Designing a minibinder against a RelE/ParE family toxin

The binder covers a surface formed by two target helices, the loop between them and a neighbouring strand, where charged and nonpolar side chains lie close together. The target is a type II toxin-antitoxin system RelE/ParE family toxin from Alphaproteobacteria, and the binder has 93 residues and three helices. Every structure and outcome here is predicted, and none is measured.

Target sequence: MTRALKFRPAARRNVKRLAVFLGEAPESIADALIRKLENETDRLRRTPFIGRPLRDTPLREWITRYGRSAYVIRYTVSDKAVTIVRLWHGKENRPR

Starting design, the first running best: MEGLTEEERRRRLRESAERFERVAAVLQRWLEEVERQAAGGDEEAAVEARIVRAFVELLRRKAREARERGIYVSARERAAMYARFERATDYGQ

Predicted starting complex, target first:
């Protein structure tokens, strides 16, 4: 059925920092990037196993691109929820 | 604001208000998502929603103060405001 979407404290901090960054940025990029990220997190909620599993952990990573930037979403999956653990921006796709 | 012409001062106040309004608008979208999670019974989301809502209201108040009362918030003070907000929902630290 439908899993819940949850955010751990670090991921919430990441989203708030991104929101501040977008509000401070030129208006033309904010709306499109927000919509993209909303669509990507909704996609992970519905099809959570498309992200790359990280060896020897319960974590997965999904990488999406917007313009010259890449956004990495690190998350876990349970029967009831997809939990976003971290969300970060980078020009290069490097997991931690 | 020292050393600025009145015209430049008015421009900076307008720009400051617009900036607070834009950040508030983006955070309003996050608030809507978090409120939906809270309505579904997520207690951590309920705490997040209260904090985000309060900050959106603070930003809107700062925008009004800039437009109506000429109260300017420096870049340093603005950064400190955002830093405190970003940490406010970190229950463990």
């Amino acid at each position: 059925m439908t899993r819940a979407l949850k955010f751990r404290p670090a991921a919430r901090r990441n989203v708030k920092r991104l929101a501040v960054f977008l509000g401070e940025a030129p208006e033309s990029i904010a709306d499109a990037l927000i919509r993209k990220l909303e669509n990507e997190t909704d996609r992970l909620r519905r099809t959570p196993f498309i992200g790359r599993p990280l060896r020897d952990t319960p974590l997965r990573e999904w990488i999406t691109r917007y313009g010259r930037s890449a956004y990495v979403i690190r998350y876990t999956v349970s029967d009831k929820a997809v939990t976003i653990v971290r969300l970060w921006h980078g020009k290069e796709n490097r997991p931690r | 604001m020292e050393g600025l012409t009145e015209e430049e001062r008015r421009r900076r106040l307008r720009e400051s208000a617009e900036r607070f309004e834009r950040v508030a608008a983006v955070l309003q979208r996050w608030l809507e998502e978090v409120e939906r999670q809270a309505a579904g019974g997520d207690e951590e989301a309920a705490v997040e929603a209260r904090i985000v809502r309060a900050f959106v209201e603070l930003l809107r108040r700062k925008a009004r103060e800039a437009r109506e009362r000429g109260i300017y918030v420096s870049a340093r003070e603005r950064a400190a405001m955002y830093a405190r907000f970003e940490r406010a929902t970190d229950y463990g630290q």

1. Q: Binder Arg29, in helix 1, forms salt bridges with target Asp31 and Glu38 and rests on Ile34, while binder Arg78, in helix 3, pairs with target Glu24. What do R29Y and R78K do together?

A: The mutant ranks lower than the start and has no reliable placement on the target. Weakened charge pairing may be responsible, through either replacement.

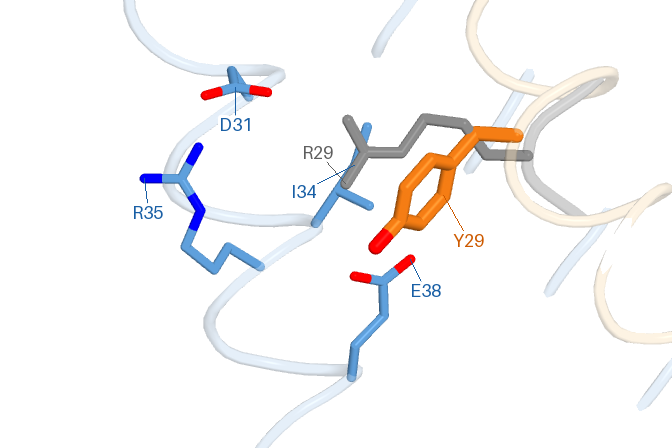
R29Y, overlaid on the earlier pose near target Asp31, Ile34, Arg35 and Glu38, with the old side chain gray, the new one orange and target residues blue. The close-ups each come from a single predicted structure, whose polar contacts are dashed; the text follows the consensus of the predictions, so the two can differ.

2. Q: Binder Glu57, in helix 2, has no lasting target contact, and Glu86, in helix 3, forms a salt bridge with target Arg17. How do E57A and E86V fare?

A: They rank far higher and become the running best. Ala57 stays uninvolved, while Val86 lies against target Lys16 and Arg17 and hydrogen-bonds to Lys16 through its backbone. Valine plausibly suits the hydrocarbon stems of these basic residues, though Ala57 could also help by stabilizing its helix.

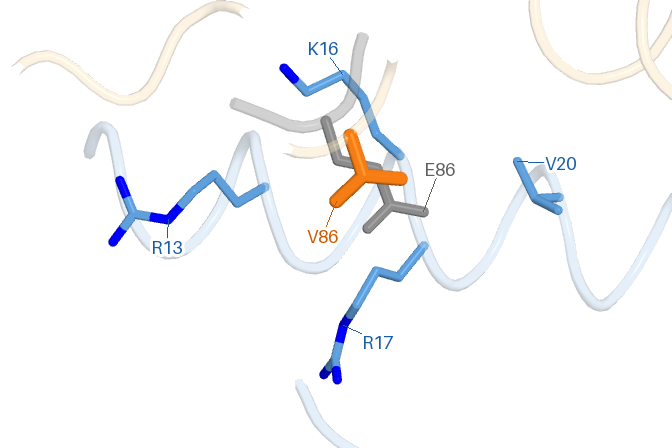
E86V beside target Arg13, Lys16, Arg17 and Val20.

3. Q: Ala88, in the binder's final loop, makes no consistent contact with the target. What follows from A88P?

A: It is expected to reduce affinity and is dropped. Pro88 reaches target Arg13, but binder Val86 loses its backbone hydrogen bond, and helix 1 loses contacts with target Val20 and Gly23. Proline's rigid backbone may shift how this design sits.

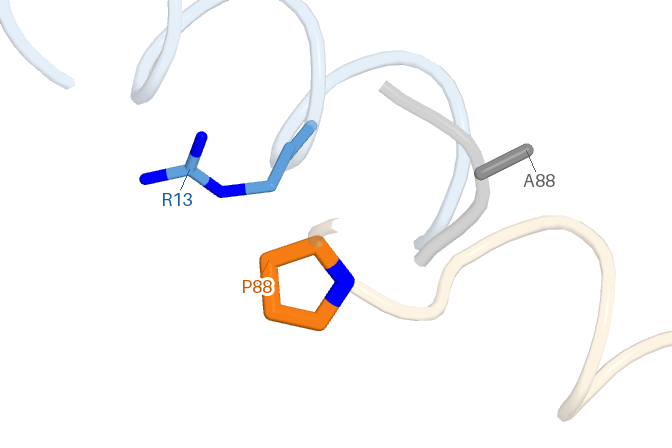
A88P near target Arg13, with the old binder overlaid on the new pose.

4. Q: Binder Trp30, in helix 1, nestles against target Phe7, Arg12 and Val15, and binder loop residue Asp42 pairs with that arginine. What about W30Y with D42G?

A: This mutant ranks far below the running best, and its binding position is uncertain. Tyrosine may fill the site less well, and glycine removes a charge, but the effects cannot be separated.

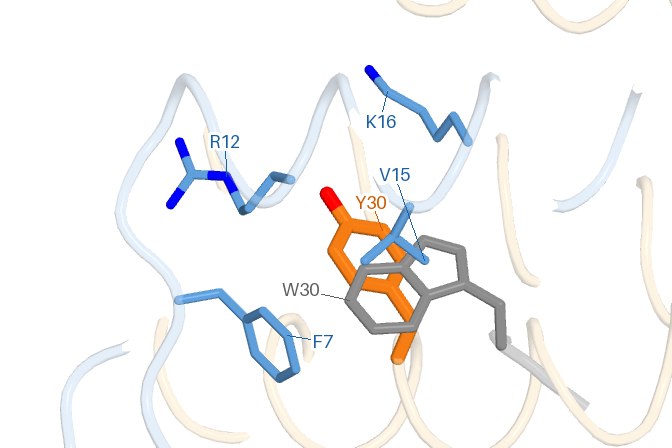
W30Y among target Phe7, Arg12, Val15 and Lys16.

5. Q: Binder Glu44, in helix 2, grazes target Pro9 and Arg12, while binder Phe85, in helix 3, leans on target Lys16. Where do E44D and F85Q rank?

A: Far lower, with no dependable model of the complex. Losing a ring against the lysine's stem is one possible cause, although the shorter acid may contribute.

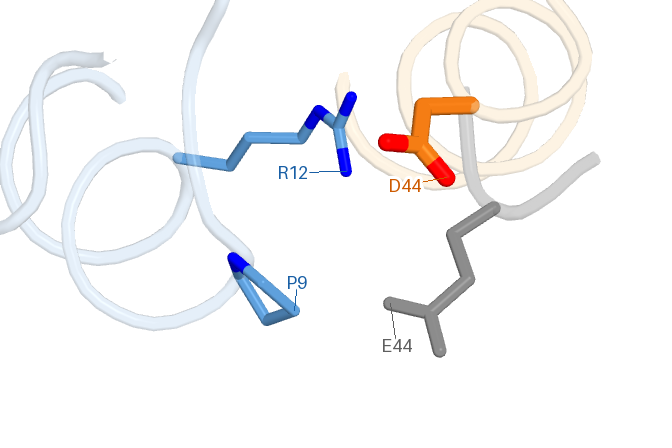
E44D, overlaid on the earlier pose near target Pro9 and Arg12.

6. Q: Binder Trp30 touches target Phe7, Arg12 and Val15, and binder Val86 touches target Lys16 and Arg17. What happens with W30E and V86I?

A: The pair is expected to reduce affinity sharply, and no clear binding mode emerges. Glutamate probably makes a poor substitute for a broad ring on this partly nonpolar patch, but isoleucine's share is unknown.

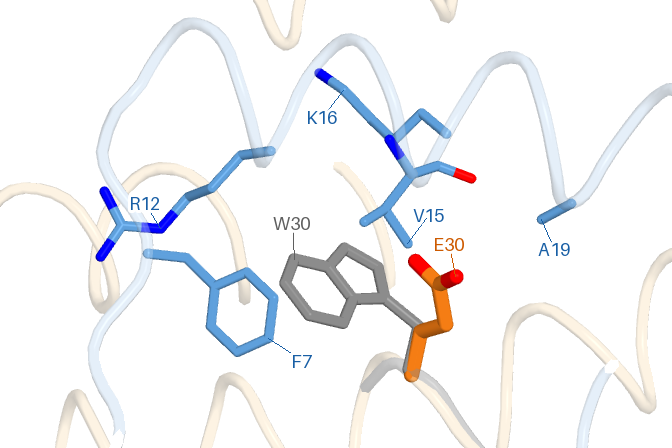
W30E, overlaid on the earlier pose near target Phe7, Arg12, Val15, Lys16 and Ala19.

7. Q: Binder Glu48, in helix 2, touches target Arg12 and forms a salt bridge with Lys16. How does E48Q compare?

A: It ranks far lower and cannot be placed with confidence. Glutamine keeps nearly the same shape without the charge, which suggests that the charge matters between these basic residues.

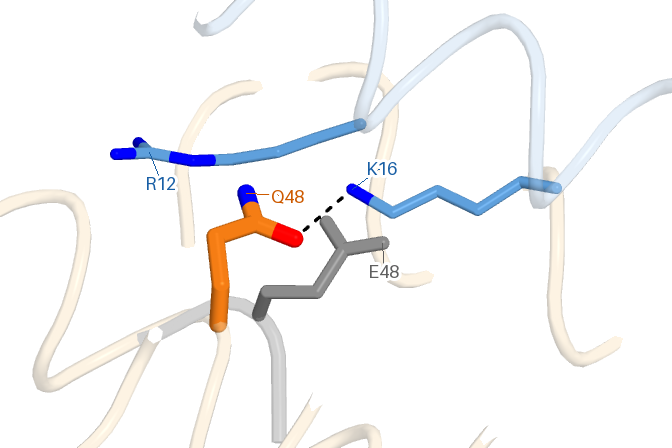
E48Q beside target Arg12 and Lys16.

8. Q: Binder Gln37, in helix 1, hydrogen-bonds to target Arg12. What does Q37W bring?

A: It is expected to reduce affinity greatly. Trp37 meets target Phe7 and Arg12, while binder Glu48 gains a salt bridge to Arg12 but stops packing against Lys16. These contacts do not readily explain so large a drop, though the ring may be too bulky here.

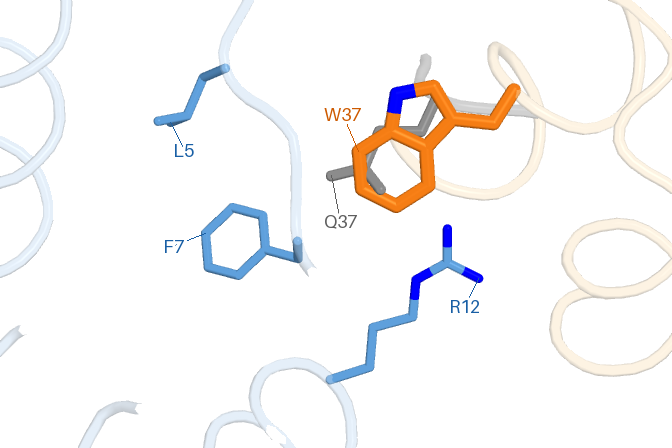
Q37W near target Leu5, Phe7 and Arg12.

9. Q: Binder Glu33, in helix 1, touches only target Phe7. What is the effect of E33W?

A: The mutant ranks far higher and takes over as the running best. Trp33 spans target Phe7, Ile34, Leu37, Glu38 and Thr41, probably burying nonpolar surface between strand and helix. That seems to outweigh losing binder Arg29's salt bridge to target Glu38 and binder Thr89's hydrogen bond to target Lys16.

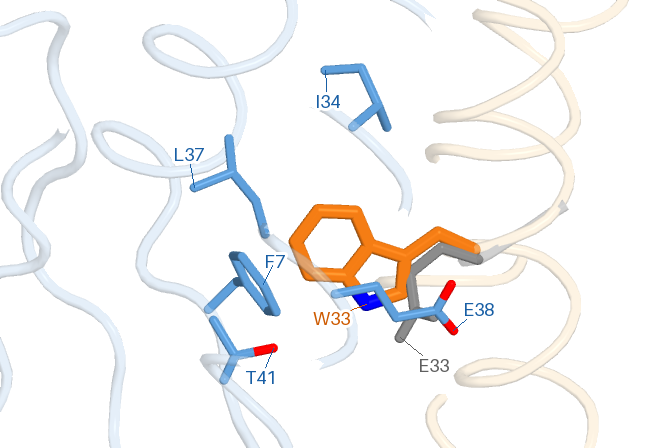
E33W among target Phe7, Ile34, Leu37, Glu38 and Thr41, with the old binder overlaid on the new pose.

10. Q: Binder Gln37 now touches target Phe7 and hydrogen-bonds to Arg12, and the backbone of binder Ala88 bonds to target Lys16. How do Q37L and A88P fare?

A: They are expected to enhance affinity, and both enter the running best. The leucine covers target Leu5 and Phe7, and the proline meets Arg13. Binder Asp42 switches from target Arg12 to Lys6, while binder Glu44 and Glu48 pair with Arg12. Leucine plausibly suits the nonpolar strand residues, but neither replacement is tested alone in this background.

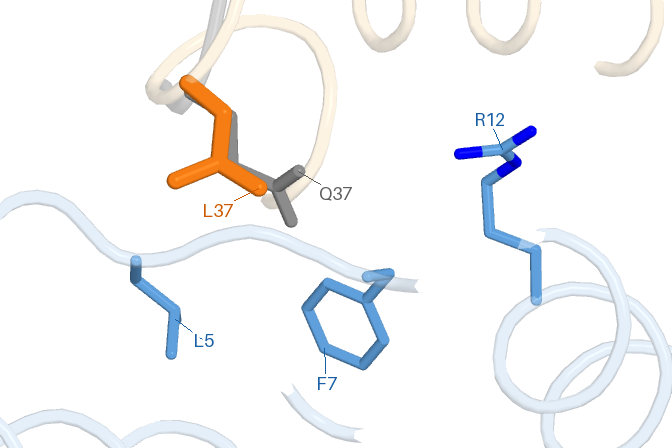
Q37L near target Leu5, Phe7 and Arg12.

11. Q: Binder Val23, in helix 1, sits against target Val20, Gly23 and Glu24. What does V23A do?

A: It ranks about level, so valine stays. Ala23 only brushes Gly23, and binder Tyr82 loses target Glu24, but binder Arg22, Val26 and Leu27 gain contacts that may compensate.

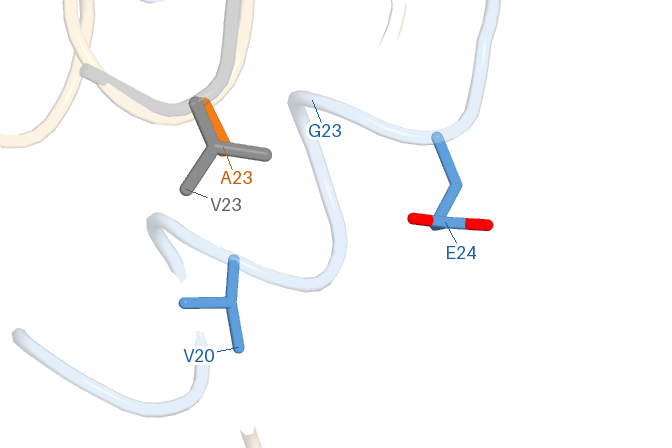
V23A facing target Val20, Gly23 and Glu24.

12. Q: Binder Arg29 now lies against target Asp31 and Ile34 without salt bridges. What about R29L?

A: Predicted affinity is essentially unchanged, and arginine is kept. Leucine touches the same residues, suggesting that this position now supplies packing more than charge.

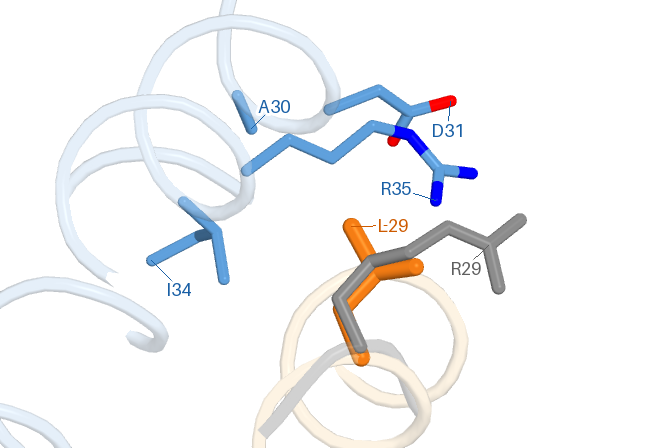
R29L near target Ala30, Asp31, Ile34 and Arg35.

13. Q: In helix 1, binder Arg36 pairs with target Glu38, and binder Leu37 covers target Leu5 and Phe7. Where do R36Y and L37Y rank?

A: Far below the running best. Tyr36 finds no steady partner, Tyr37 retains only Leu5, and binder Asp42 parts from target Lys6. Both the lost salt bridges and an ill-fitting ring at position 37 could contribute.

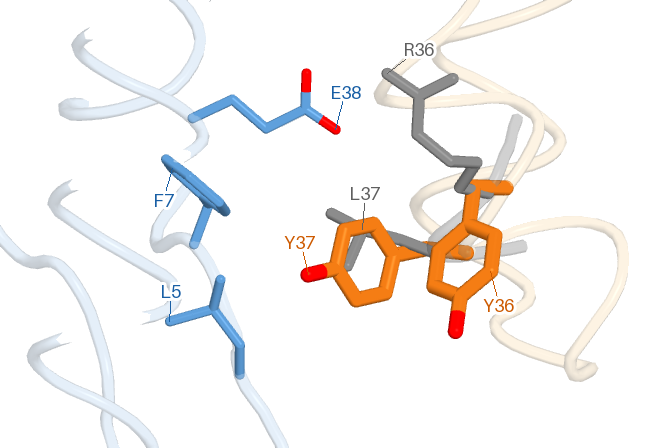
L37Y and R36Y beside target Leu5, Phe7 and Glu38.

14. Q: Binder Arg22, in helix 1, hydrogen-bonds to the backbone of target Gly23 and Glu24 and touches Pro26. Binder Phe85 rests on target Lys16 and Val20. What follows from R22K and F85M?

A: The mutant ranks lower. Lys22 still touches Gly23 but bonds to the backbone of target Ala25 instead, and Met85 scarcely reaches Lys16 and Val20. A looser hold on the loop, thinner packing or both may explain it.

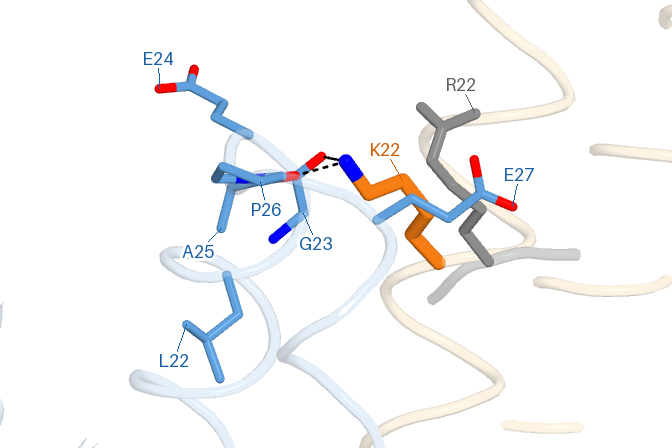
R22K along target residues Leu22 to Glu27.

15. Q: Binder Trp33 contacts target Leu5, Phe7, Ile34, Leu37, Glu38 and Thr41. How does W33H compare?

A: It is expected to reduce affinity substantially. His33 keeps only Phe7 and Glu38, and binder Asp42 loses its salt bridge. The smaller, more polar ring probably leaves the hydrophobic patch poorly covered.

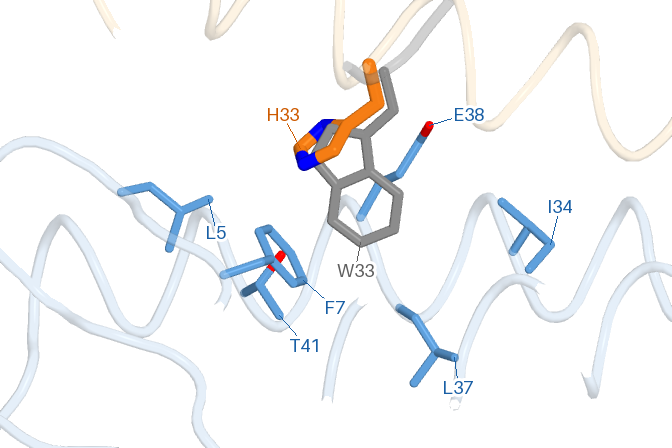
W33H among target Leu5, Phe7, Ile34, Leu37, Glu38 and Thr41.

16. Q: Binder Val23 still faces target Val20, Gly23 and Glu24. What happens with V23R?

A: This replacement ranks far lower. Arg23 hydrogen-bonds to the backbone of Val20 and pairs with Glu24, but binder Arg19 loses that glutamate, and binder Arg22 loses its hydrogen bond to Gly23. The long newcomer appears to compete with its neighbours.

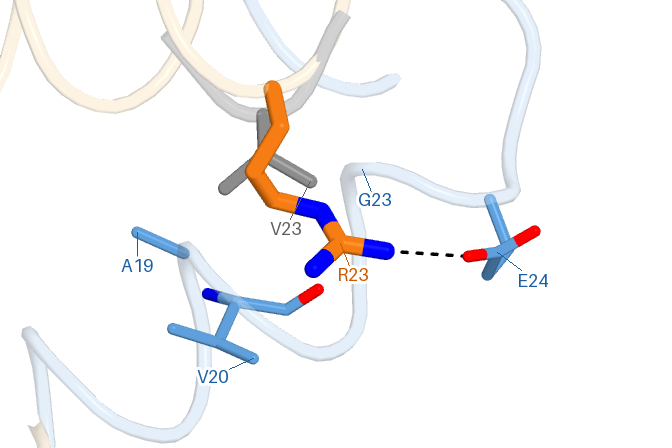
V23R facing target Ala19, Val20, Gly23 and Glu24.

17. Q: Binder Glu48 now forms salt bridges with both target Arg12 and Lys16. What does E48N do?

A: It is expected to reduce affinity greatly. Asn48 merely touches Arg12, and binder Trp30 and Phe85 each lose some packing. As with glutamine, the missing charge is the likely cause.

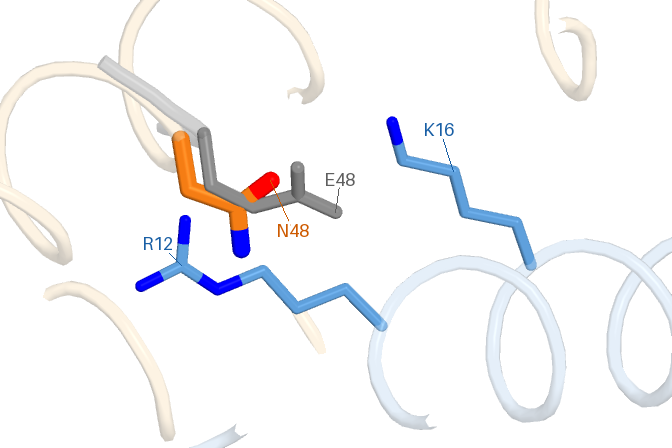
E48N beside target Arg12 and Lys16.

18. Q: Binder Trp33 reaches from target Leu5 and Phe7 across to Ile34, Leu37, Glu38 and Thr41, and binder Pro88 touches target Arg13. How do W33F and P88K fare?

A: They rank about even with the running best, which stays. Phe33 keeps all those partners except Thr41, Lys88's backbone bonds to target Lys16, and binder Asp42 loses target Lys6. Phenylalanine seems to preserve the nonpolar cover, although the two replacements could offset each other.

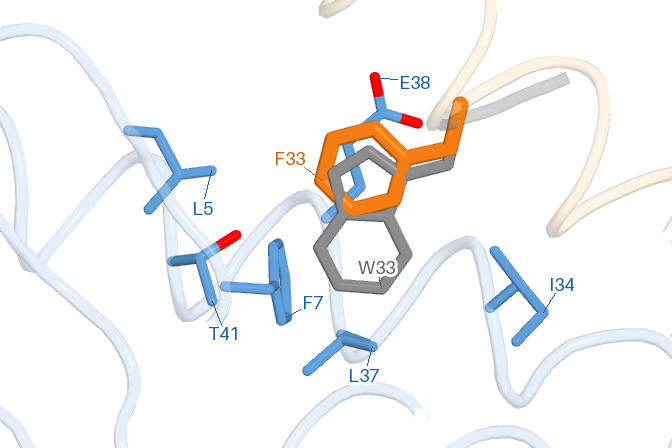
W33F among target Leu5, Phe7, Ile34, Leu37, Glu38 and Thr41.

The overall best design is mutant 10, carrying E33W, Q37L, E57A, E86V and A88P. It ranks far higher than the start, and its interface is predicted with confidence.

Final sequence: MEGLTEEERRRRLRESAERFERVAAVLQRWLEWVERLAAGGDEEAAVEARIVRAFVALLRRKAREARERGIYVSARERAAMYARFVRPTDYGQ

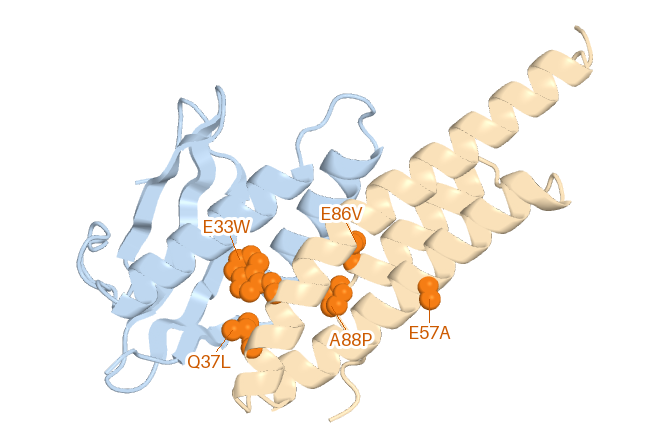
The final complex, with the target pale blue, the binder pale orange and side chains that differ from the start as orange spheres.

The predictions favor a binder whose first helix lays nonpolar side chains around target Phe7. That means a large hydrophobic ring at binder position 33 and, judging from paired replacements, tryptophan at 30 and leucine at 37. They also favor glutamate at 48, between target Arg12 and Lys16. Less directly, they support binder Phe85 and Val86 against the stem of target Lys16, binder Arg22 at the target loop, and binder Arg36 opposite target Glu38.

Binder position 29 tolerates leucine and position 23 tolerates alanine, while proline at 88 ranks lower alone and is retained only alongside Q37L. The predictions disfavor neutral amides at 48, histidine or glutamate at 33, bulky aromatics at 37, and an arginine at 23 whose new bonds come at the expense of existing ones.